A tyrosine on one of the target's strands lay against three binder side chains at once in the starting complex. The target was an ABC-type transport auxiliary lipoprotein component domain-containing protein from Vibrio, and the binder was a 79-residue helical minibinder. Every structure and effect on binding here came from computation, not experiment.

Target sequence: MKKWMILIVALFVGCTSSESIETKTYLLPNIKPEHKLGFDEVSVQMPSYLEGPGIVYRLSETEIEVASHHVWAGNLRNMLVDQLQQYQMPEASSGTKLSVRFERFNGSYTGNAELKGHWQLGSQNGDFDIKQPLDDEGYDALVLALSQGVSSLMIEVHSKQGKE

Starting binder: HNPEGGAGEEARRARERVRLRAYIAEILMAIEKLKREVAEVERERGEEADGEKEIAEKKGQIRFAKIILQNAVEPDRAA

The two are predicted to dock like this:
Amino acid sequence: MKKWMILIVALFVGCTSSESIETKTYLLPNIKPEHKLGFDEVSVQMPSYLEGPGIVYRLSETEIEVASHHVWAGNLRNMLVDQLQQYQMPEASSGTKLSVRFERFNGSYTGNAELKGHWQLGSQNGDFDIKQPLDDEGYDALVLALSQGVSSLMIEVHSKQGKE
Amino acid sequence: HNPEGGAGEEARRARERVRLRAYIAEILMAIEKLKREVAEVERERGEEADGEKEIAEKKGQIRFAKIILQNAVEPDRAA
């Protein structure tokens, strides 16, 4: 019998009496903004299944799984707020708010990181459905693809600024 | 601790190990199927644009299946 099949034990909070796999903790890497946007406040909303510490991925159209040993280094909502704030113009107009409501922020059985939801910037808004391929193996590649997806989202938001 | 509770708990853990092994086997079989599909597309259409795209998509699916496999073999799946 293979070693890892035998070693399925352990609780997350250190209540285990046997070996446990080390939990790895991930930050969203910053990607240099290509454009700045006119807002002075950022809001991020997400559904409850994304609010836990574990990195989320879809197994099928309807089924998701939350990683047990691969977690965000902090509150994901706050990390996304911080990342979006990098896109703020210095001296942006007072009272203009960037709001992003995520429906998906996950890896997928399709081989992509998925970012889906709705954004609003002042009086403008739009839906997004971004599929970002993984460039390598492992959770580091998934986390990078998720950050690349945020960059792609901001490019979409910026492109709508030139249109009505 | 209770020896009788221990026997019932051991039976429960045994059933969970069987379910986990079946799940891991399913993931491994999916990975091997995808690898075979990549090889077939490479042989038949590897130099065509739609063949190259299909290969890239299936390789992405293999990468993701390996992430799922990693989760499944980690110790706390049985809890």

That tyrosine was Tyr57, and its partners were Phe64, Ile68 and Asn71 on the binder's second helix. Each round edited the best design so far and was judged against it.

## Round 1: position 78

The edit p.Ala78Val enlarged a residue near the binder's C terminus that had no lasting contact with the target. The predicted effect on binding was essentially none. Valine found no steady partner either, so its extra carbons probably went unused. The starting design stayed in place.

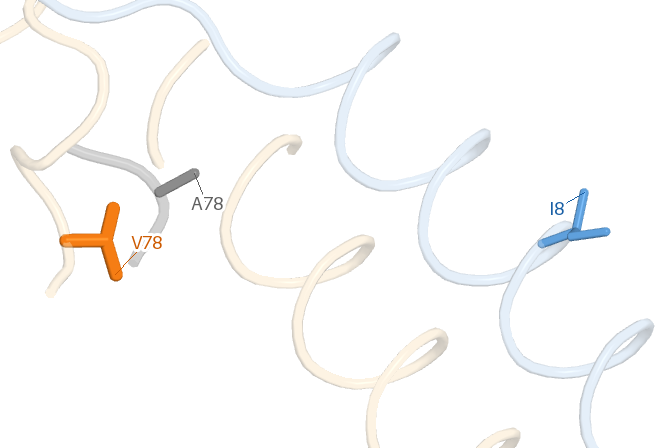
The edit p.Ala78Val with target Ile8, showing the old side chain in gray, the new one in orange and the target in blue. The close-ups each come from a single predicted structure, whose polar contacts are dashed; the text follows the consensus of the predictions, so the two can differ.

## Round 2: positions 60 and 64

On the second helix, p.Gly60Thr came with p.Phe64Tyr. Gly60 had grazed target Gly111, while Phe64 lay against target Tyr57, Gly107, Ser108 and Tyr109.

According to the structural model, the pair greatly decreased binding, and it was dropped. The variant could not be placed reliably. A new branched side chain or an added ring hydroxyl might have crowded this patch, but neither could be singled out.

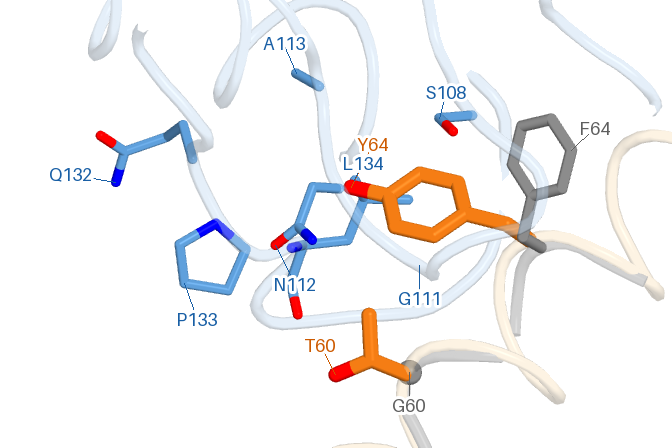
The edits p.Gly60Thr and p.Phe64Tyr, overlaid on the earlier pose, with target Ser108, Gly111 and Leu134.

## Round 3: positions 61 and 67

This round combined p.Gln61Arg and p.Ile67Met. Gln61 had rested on target Thr110, and Ile67 on target Gly138 and Tyr139.

With both present, the binder's hold was predicted to loosen, so neither was kept. No trustworthy pose emerged to show whether the added charge or the longer, more flexible methionine was responsible.

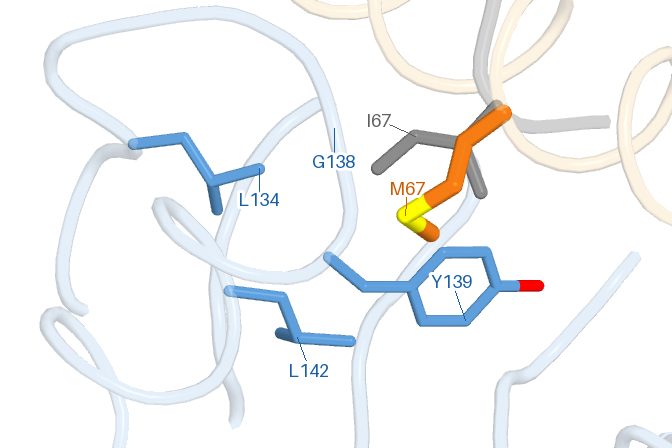
The edit p.Ile67Met with target Leu134, Gly138, Tyr139 and Leu142.

## Round 4: position 66

The edit p.Lys66Asn replaced a lysine that formed a salt bridge with Glu137 in a target loop. Introduced into the binder, it left the computed affinity about the same.

Asparagine only brushed that glutamate, but binder Arg63 took up a salt bridge to it, which may have compensated. Lys66 was retained.

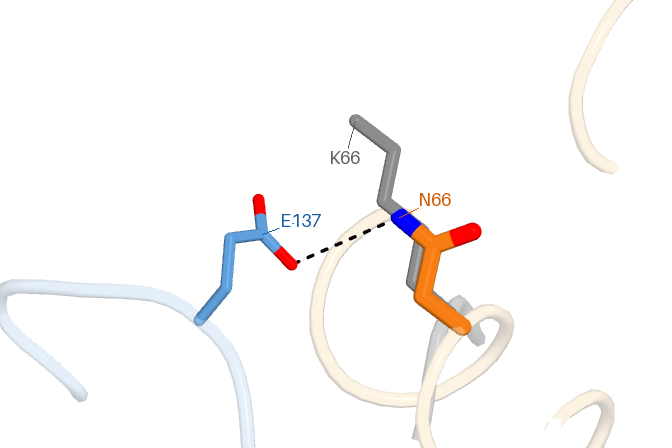
The edit p.Lys66Asn beside target Glu137.

## Round 5: positions 68 and 76

Here p.Ile68Val accompanied p.Asp76Leu. Binder Ile68 had sat against target Tyr57 and Leu59, while Asp76 touched and hydrogen-bonded to target His69. Predicted binding moved sharply upward, and this became the best design so far.

Valine kept both of isoleucine's partners, whereas Leu76 had no steady contact. The pose shifted: binder Ile67 reached target Leu142, binder Ala78 met target Ile21, and binder Arg63 traded contact with target Glu137 for Asp135. A smaller side chain at 68 may have let the helix settle differently, though releasing the aspartate could also have done so.

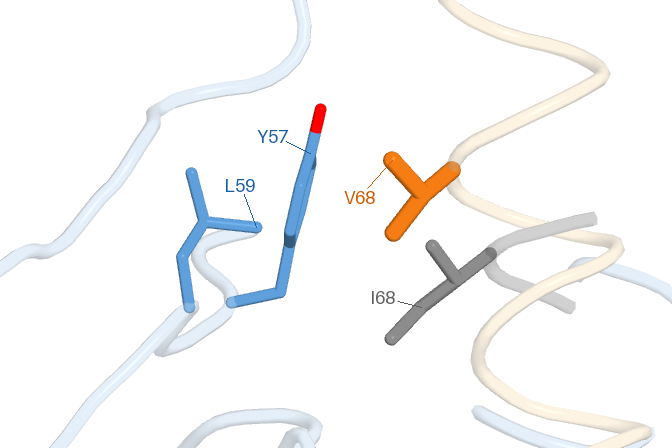
The edit p.Ile68Val with target Tyr57 and Leu59.

## Round 6: position 52

The edit p.Glu52Lys reversed a charge on the second helix, at a position with no regular target partner. In the structural model it decreased binding, and Glu52 stayed.

Lysine made no steady contact either, and binder Arg63 lost touch with target Asp135. The contacts did not clearly explain the result.

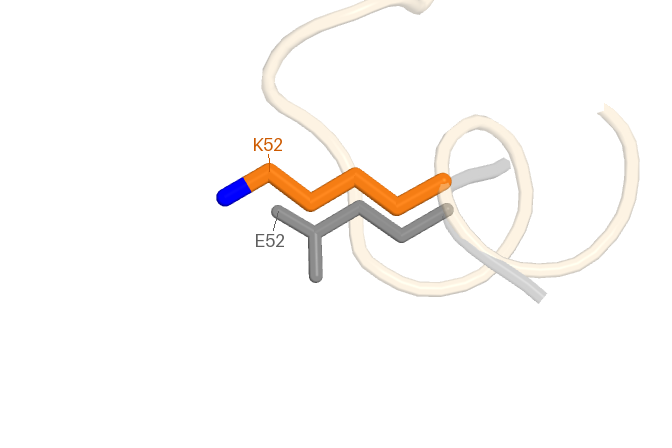
The edit p.Glu52Lys, with no target residue near enough to be drawn.

## Round 7: position 75

Toward the end of the second helix, p.Pro75Trp replaced a proline that only skimmed target Ile21. Provided tryptophan was present, the binder's hold was expected to tighten, and the edit was carried forward.

Trp75 itself made only light contact with target Glu65 and Ser68. Elsewhere, binder Tyr23 gained a hydrogen bond to target Glu65, and binder Ile67 gained contact with target Tyr57 and a backbone hydrogen bond to target Tyr139. Binder Asn71 lost its bond to that same Tyr139, and binder Ala78 drew back from target Ile21. Since proline restricts a helix, its removal may have mattered more than the new ring.

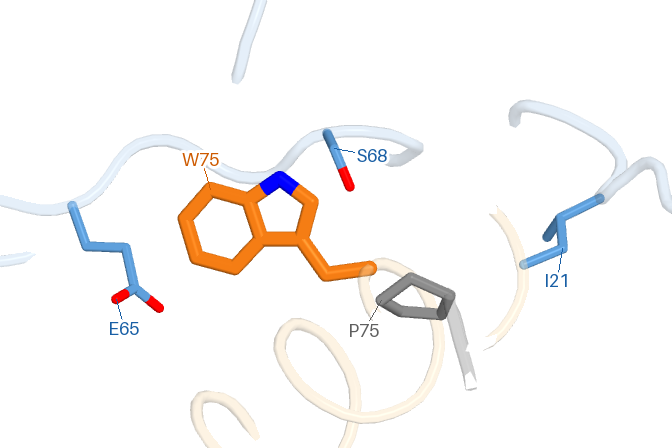
The edit p.Pro75Trp with target Ile21, Glu65 and Ser68.

## Round 8: positions 23 and 68

The edits were p.Tyr23Arg and p.Val68Ser. Tyr23, on the first helix, had touched and hydrogen-bonded to target Glu65, while Val68 covered target Tyr57 and Leu59. Together they severely compromised the modelled affinity and were discarded.

Both new side chains made only glancing contacts, and binder Ile67 lost its backbone bond to target Tyr139. Small, polar serine was plausibly a poor match for a hydrophobic patch, although this round could not separate the edits.

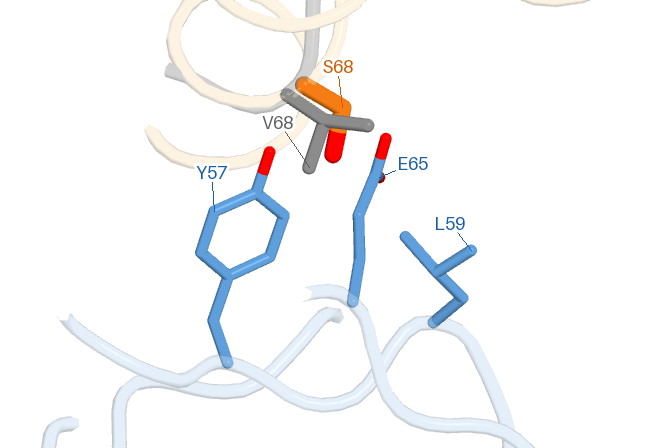
The edit p.Val68Ser with target Tyr57, Leu59 and Glu65, the old binder overlaid on the new pose.

## Round 9: positions 63 and 75

Next, p.Arg63Lys was paired with p.Trp75Asn. Arg63 had hydrogen-bonded to the backbone of target Leu134 and lain along Leu134, Asp135 and Asp136. Trp75 had grazed target Glu65 and Ser68. The direction of predicted binding was upward, making this the best design so far.

Lysine kept the backbone bond but left target Asp135. Asn75 hydrogen-bonded to target Ser68, while binder Asn71 gave up a bond to that serine. Binder Arg77 also gained packing and a backbone-to-backbone hydrogen bond with target Glu19. A compact polar residue may have suited the serine's loop, but the gain belonged to the pair.

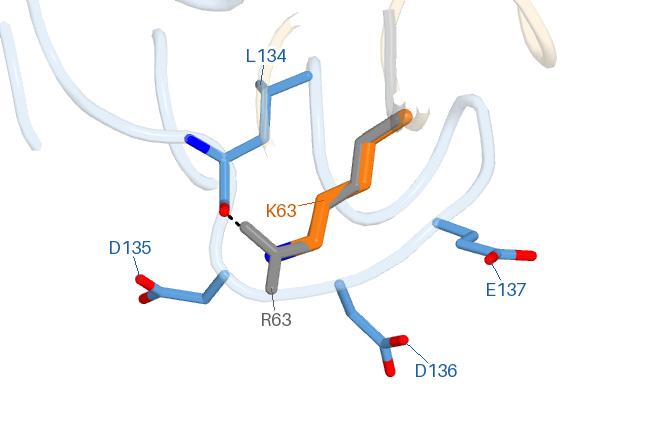
The edit p.Arg63Lys with target Leu134, Asp135, Asp136 and Glu137.

## Round 10: position 75

The edit p.Asn75Ala removed the amide that bonded to target Ser68. According to the model, this decreased binding, so Asn75 stayed.

Alanine had no steady partner. Binder Glu74 and Arg77 lost packing against target His70 and Glu19, respectively, although binder Asn71 gained some against target Tyr57. This suggested that the bond from Asn75 helped seat the end of the helix.

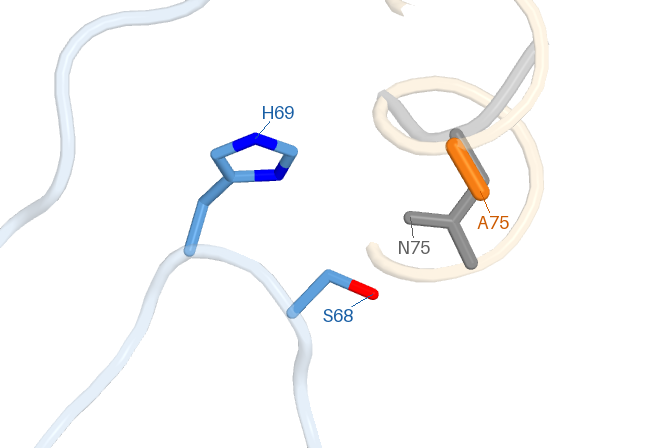
The edit p.Asn75Ala with target Ser68 and His69.

## Round 11: positions 23 and 41

Both p.Tyr23Arg and p.Val41Ile fell on the first helix. Tyr23 had hydrogen-bonded to target Glu65, and Val41 had no persistent target contact. With these present, the binder's grip was predicted to hold about steady, and neither was adopted.

Arginine formed a salt bridge with the same glutamate, apparently a fair exchange, while Ile41 stayed out of the interface. This pointed toward serine as the likelier problem in round 8, though the surrounding design differed.

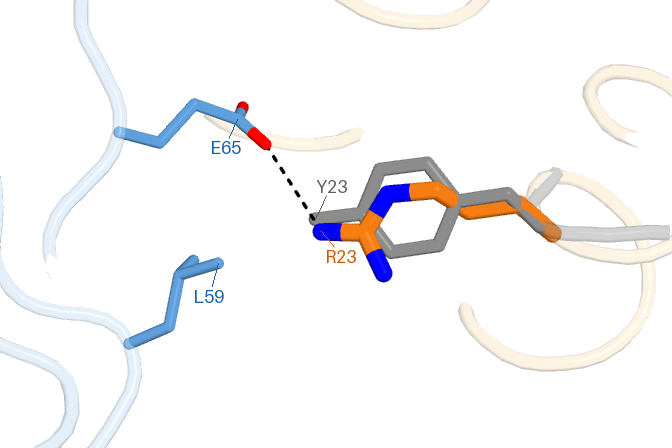
The edit p.Tyr23Arg with target Leu59 and Glu65.

## Round 12: positions 57 and 71

This round joined p.Glu57Ala to p.Asn71Tyr. Binder Glu57 had only brushed target Thr110. Asn71 had touched target Ala67 and hydrogen-bonded to target Tyr57, Glu65 and the backbone of Ser68. Introduced together, the edits lowered the computed affinity and were set aside.

Alanine still brushed the threonine. Tyr71 lay against target Tyr57, Glu65 and Ala67 but bonded only to Glu65. The bonds from binder Tyr23 to target Glu65 and from the binder's Ile67 backbone to target Tyr139 also disappeared. The ring probably disturbed a closely fitted polar network.

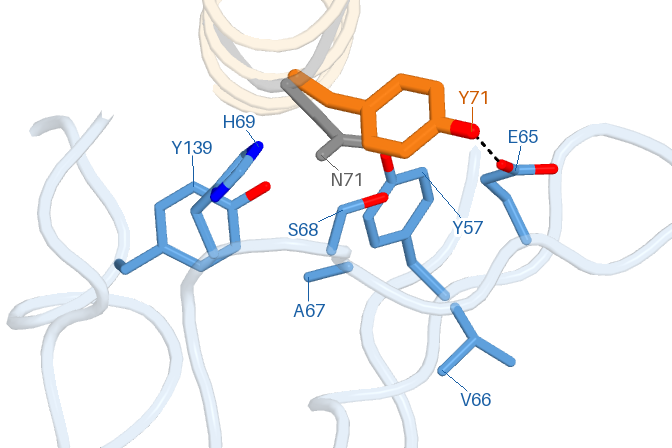
The edit p.Asn71Tyr with target Tyr57, Glu65, Ala67, Ser68 and Tyr139.

## Round 13: positions 77 and 78

Near the binder's tip, p.Arg77Leu came with p.Ala78Val. Arg77 had contacted target Glu19 and Ile21, with a backbone bond to the former. Ala78 had lightly touched target Ser18, Glu19, Ile21 and His69. Predicted binding showed no clear movement, and the best design so far stood.

Both new residues leaned on target Ile21, and the backbone bond was gone. Hydrophobic contact may have offset the lost polar one.

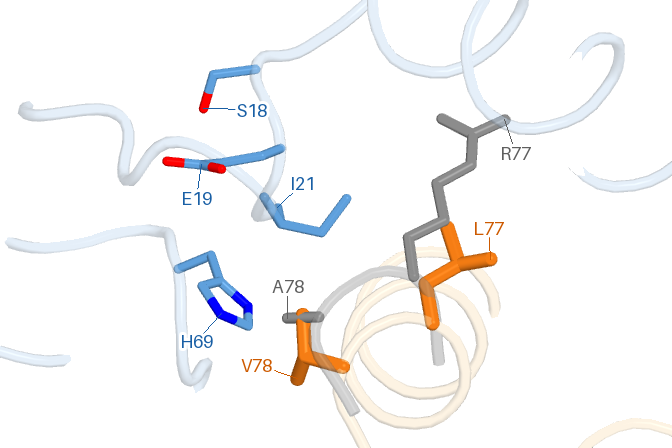
The edits p.Arg77Leu and p.Ala78Val with target Ser18, Glu19, Ile21 and His69.

## Round 14: positions 64 and 68

The edits p.Phe64Asn and p.Val68His changed neighbouring turns of the second helix. Both old residues had contacted target Tyr57, with Phe64 also covering target Gly107 through Tyr109 and Val68 reaching target Leu59.

The model indicated a large decrease in binding, and the pair was rejected. With no dependable pose, the new contacts were unknown, but making two hydrophobic residues polar likely stripped away central packing.

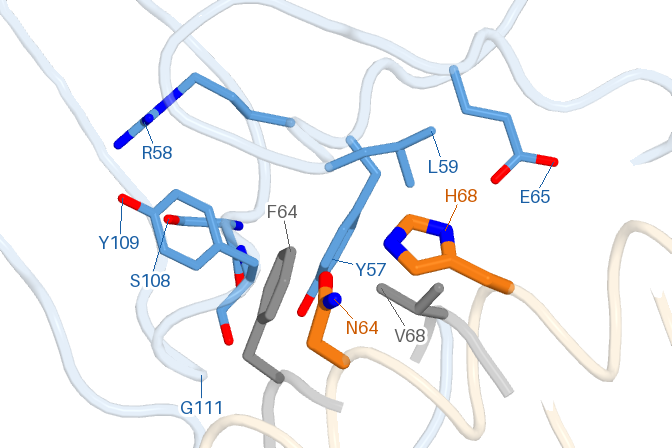
The edits p.Phe64Asn and p.Val68His with target Tyr57, Leu59, Ser108 and Tyr109.

## Round 15: positions 61 and 71

Here p.Gln61Leu was combined with p.Asn71Trp. Gln61 had rested on target Thr110, and Asn71 had bonded to target Tyr57, Glu65 and Ser68. With both edits present, the modelled hold loosened greatly, and neither was kept.

Leucine preserved the threonine contact. Tryptophan packed against target Tyr57, Glu65 and Ala67 and bonded to Glu65 and the backbone of Val66. However, binder Tyr23 and Ile67 again lost their hydrogen bonds, and binder Phe64 left target Gly107. Bulk at 71 was a plausible cause, though it was not isolated here.

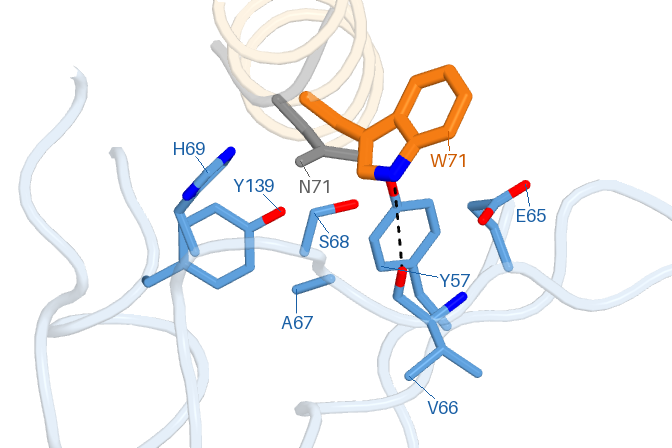
The edit p.Asn71Trp with target Tyr57, Glu65, Val66 and Ala67.

## Round 16: positions 23 and 64

The edit p.Tyr23Lys replaced a hydrogen-bond partner of target Glu65, while p.Phe64Leu replaced the ring lying against target Tyr57 and Gly107 through Tyr109. Introduced into the binder, they gave a predicted affinity that was roughly conserved, and the earlier residues stayed.

Lysine made a salt bridge to the glutamate. Leucine contacted target Gly107, Ser108, Gly111 and Leu134, giving up both tyrosines. At least in this pairing, an aliphatic side chain seemed able to stand in for the ring.

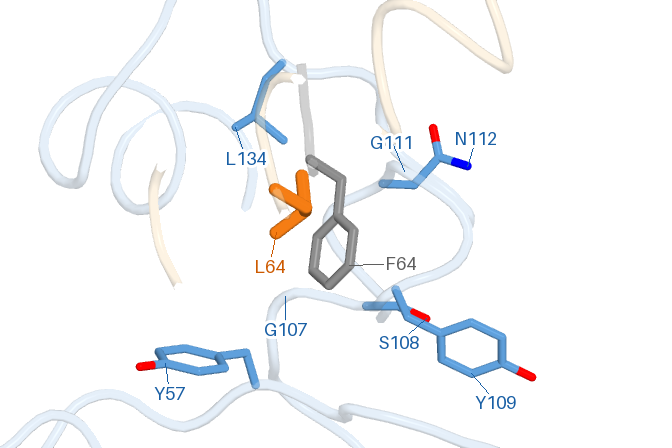
The edit p.Phe64Leu with target Tyr57, Gly107, Ser108, Gly111 and Leu134.

## Round 17: position 71

On its own, p.Asn71Phe replaced the amide bonded to target Tyr57, Glu65 and the Ser68 backbone. The direction of computed binding was downward, so Asn71 remained.

Phenylalanine touched target Glu65 and Ala67 but made no hydrogen bonds, and those of binder Tyr23 and Ile67 vanished once more. This single edit supported the inference that large rings fitted this polar spot poorly.

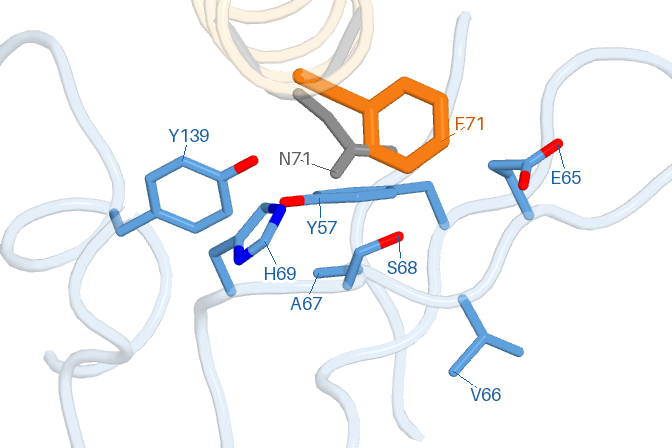
The edit p.Asn71Phe with target Tyr57, Glu65, Ala67 and Ser68.

## Round 18: positions 64 and 74

The edits were p.Phe64Ser and p.Glu74Gln. Phe64 had covered target Tyr57 and Gly107 through Tyr109, while Glu74 touched target Ile21 and hydrogen-bonded to target His70. According to the model, binding decreased steeply, and both were dropped.

Glutamine kept those contacts and added target His69. Serine bonded to target Tyr57 and the backbones of Ser108 and Gly111, but binder Ile67 lost its bond to target Tyr139 and its contact with Leu142. The new hydrogen bonds probably could not replace hydrophobic bulk, although the lost charge at 74 may have contributed.

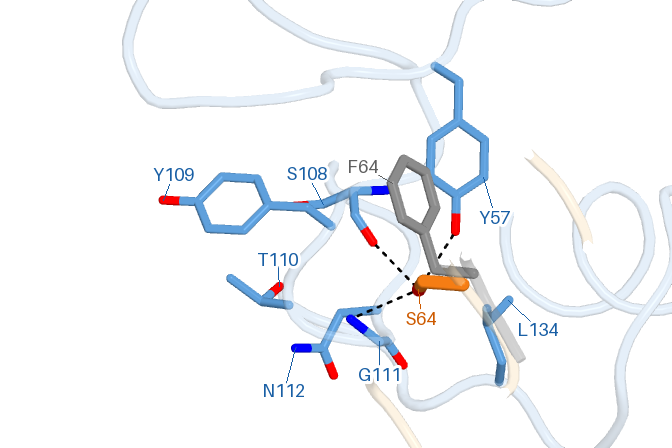
The edit p.Phe64Ser with target Tyr57, Ser108, Tyr109 and Gly111.

## What the predictions favored

The best design overall came from round 9 and was predicted to bind far better than the start. It carried p.Arg63Lys, p.Ile68Val, p.Pro75Asn and p.Asp76Leu.

Final binder: HNPEGGAGEEARRARERVRLRAYIAEILMAIEKLKREVAEVERERGEEADGEKEIAEKKGQIKFAKIVLQNAVENLRAA

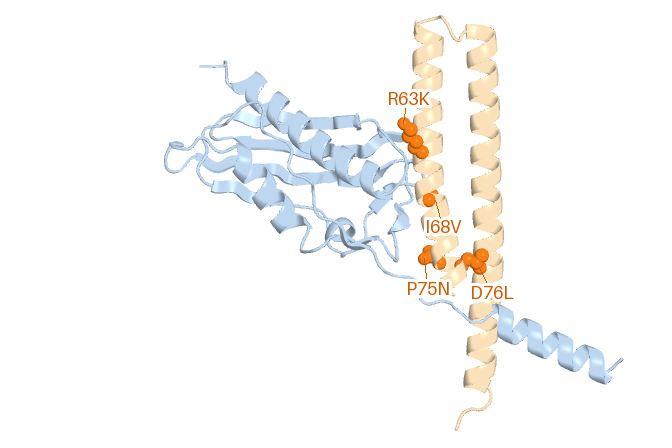
The final complex, with the target in pale blue, the binder in pale orange and side chains that differ from the start as orange spheres.

The predictions favored a helix with a hydrophobic centre. That meant phenylalanine, or perhaps leucine, at binder position 64 against target Gly107 and Ser108, isoleucine at 67 against target Tyr139 and Leu142, and valine at 68 over target Tyr57 and Leu59.

Around that centre, they favored polar side chains: asparagine at 71 for target Tyr57 and Glu65, asparagine at 75 for target Ser68, and lysine at 63 for the backbone of target Leu134. Binder Gln70 and Glu74 bonded to target His70, though neither was tested alone. Position 23 appeared to accept tyrosine or a positive charge opposite target Glu65, and positions 66, 77 and 78 tolerated the edits tried.

The predictions disfavored aromatic residues at 71, proline or alanine at 75, and lysine at 52. Every variant with a more polar residue at 64 or 68 also fared far worse, although each carried a second edit, so the safer choice was to keep both positions hydrophobic.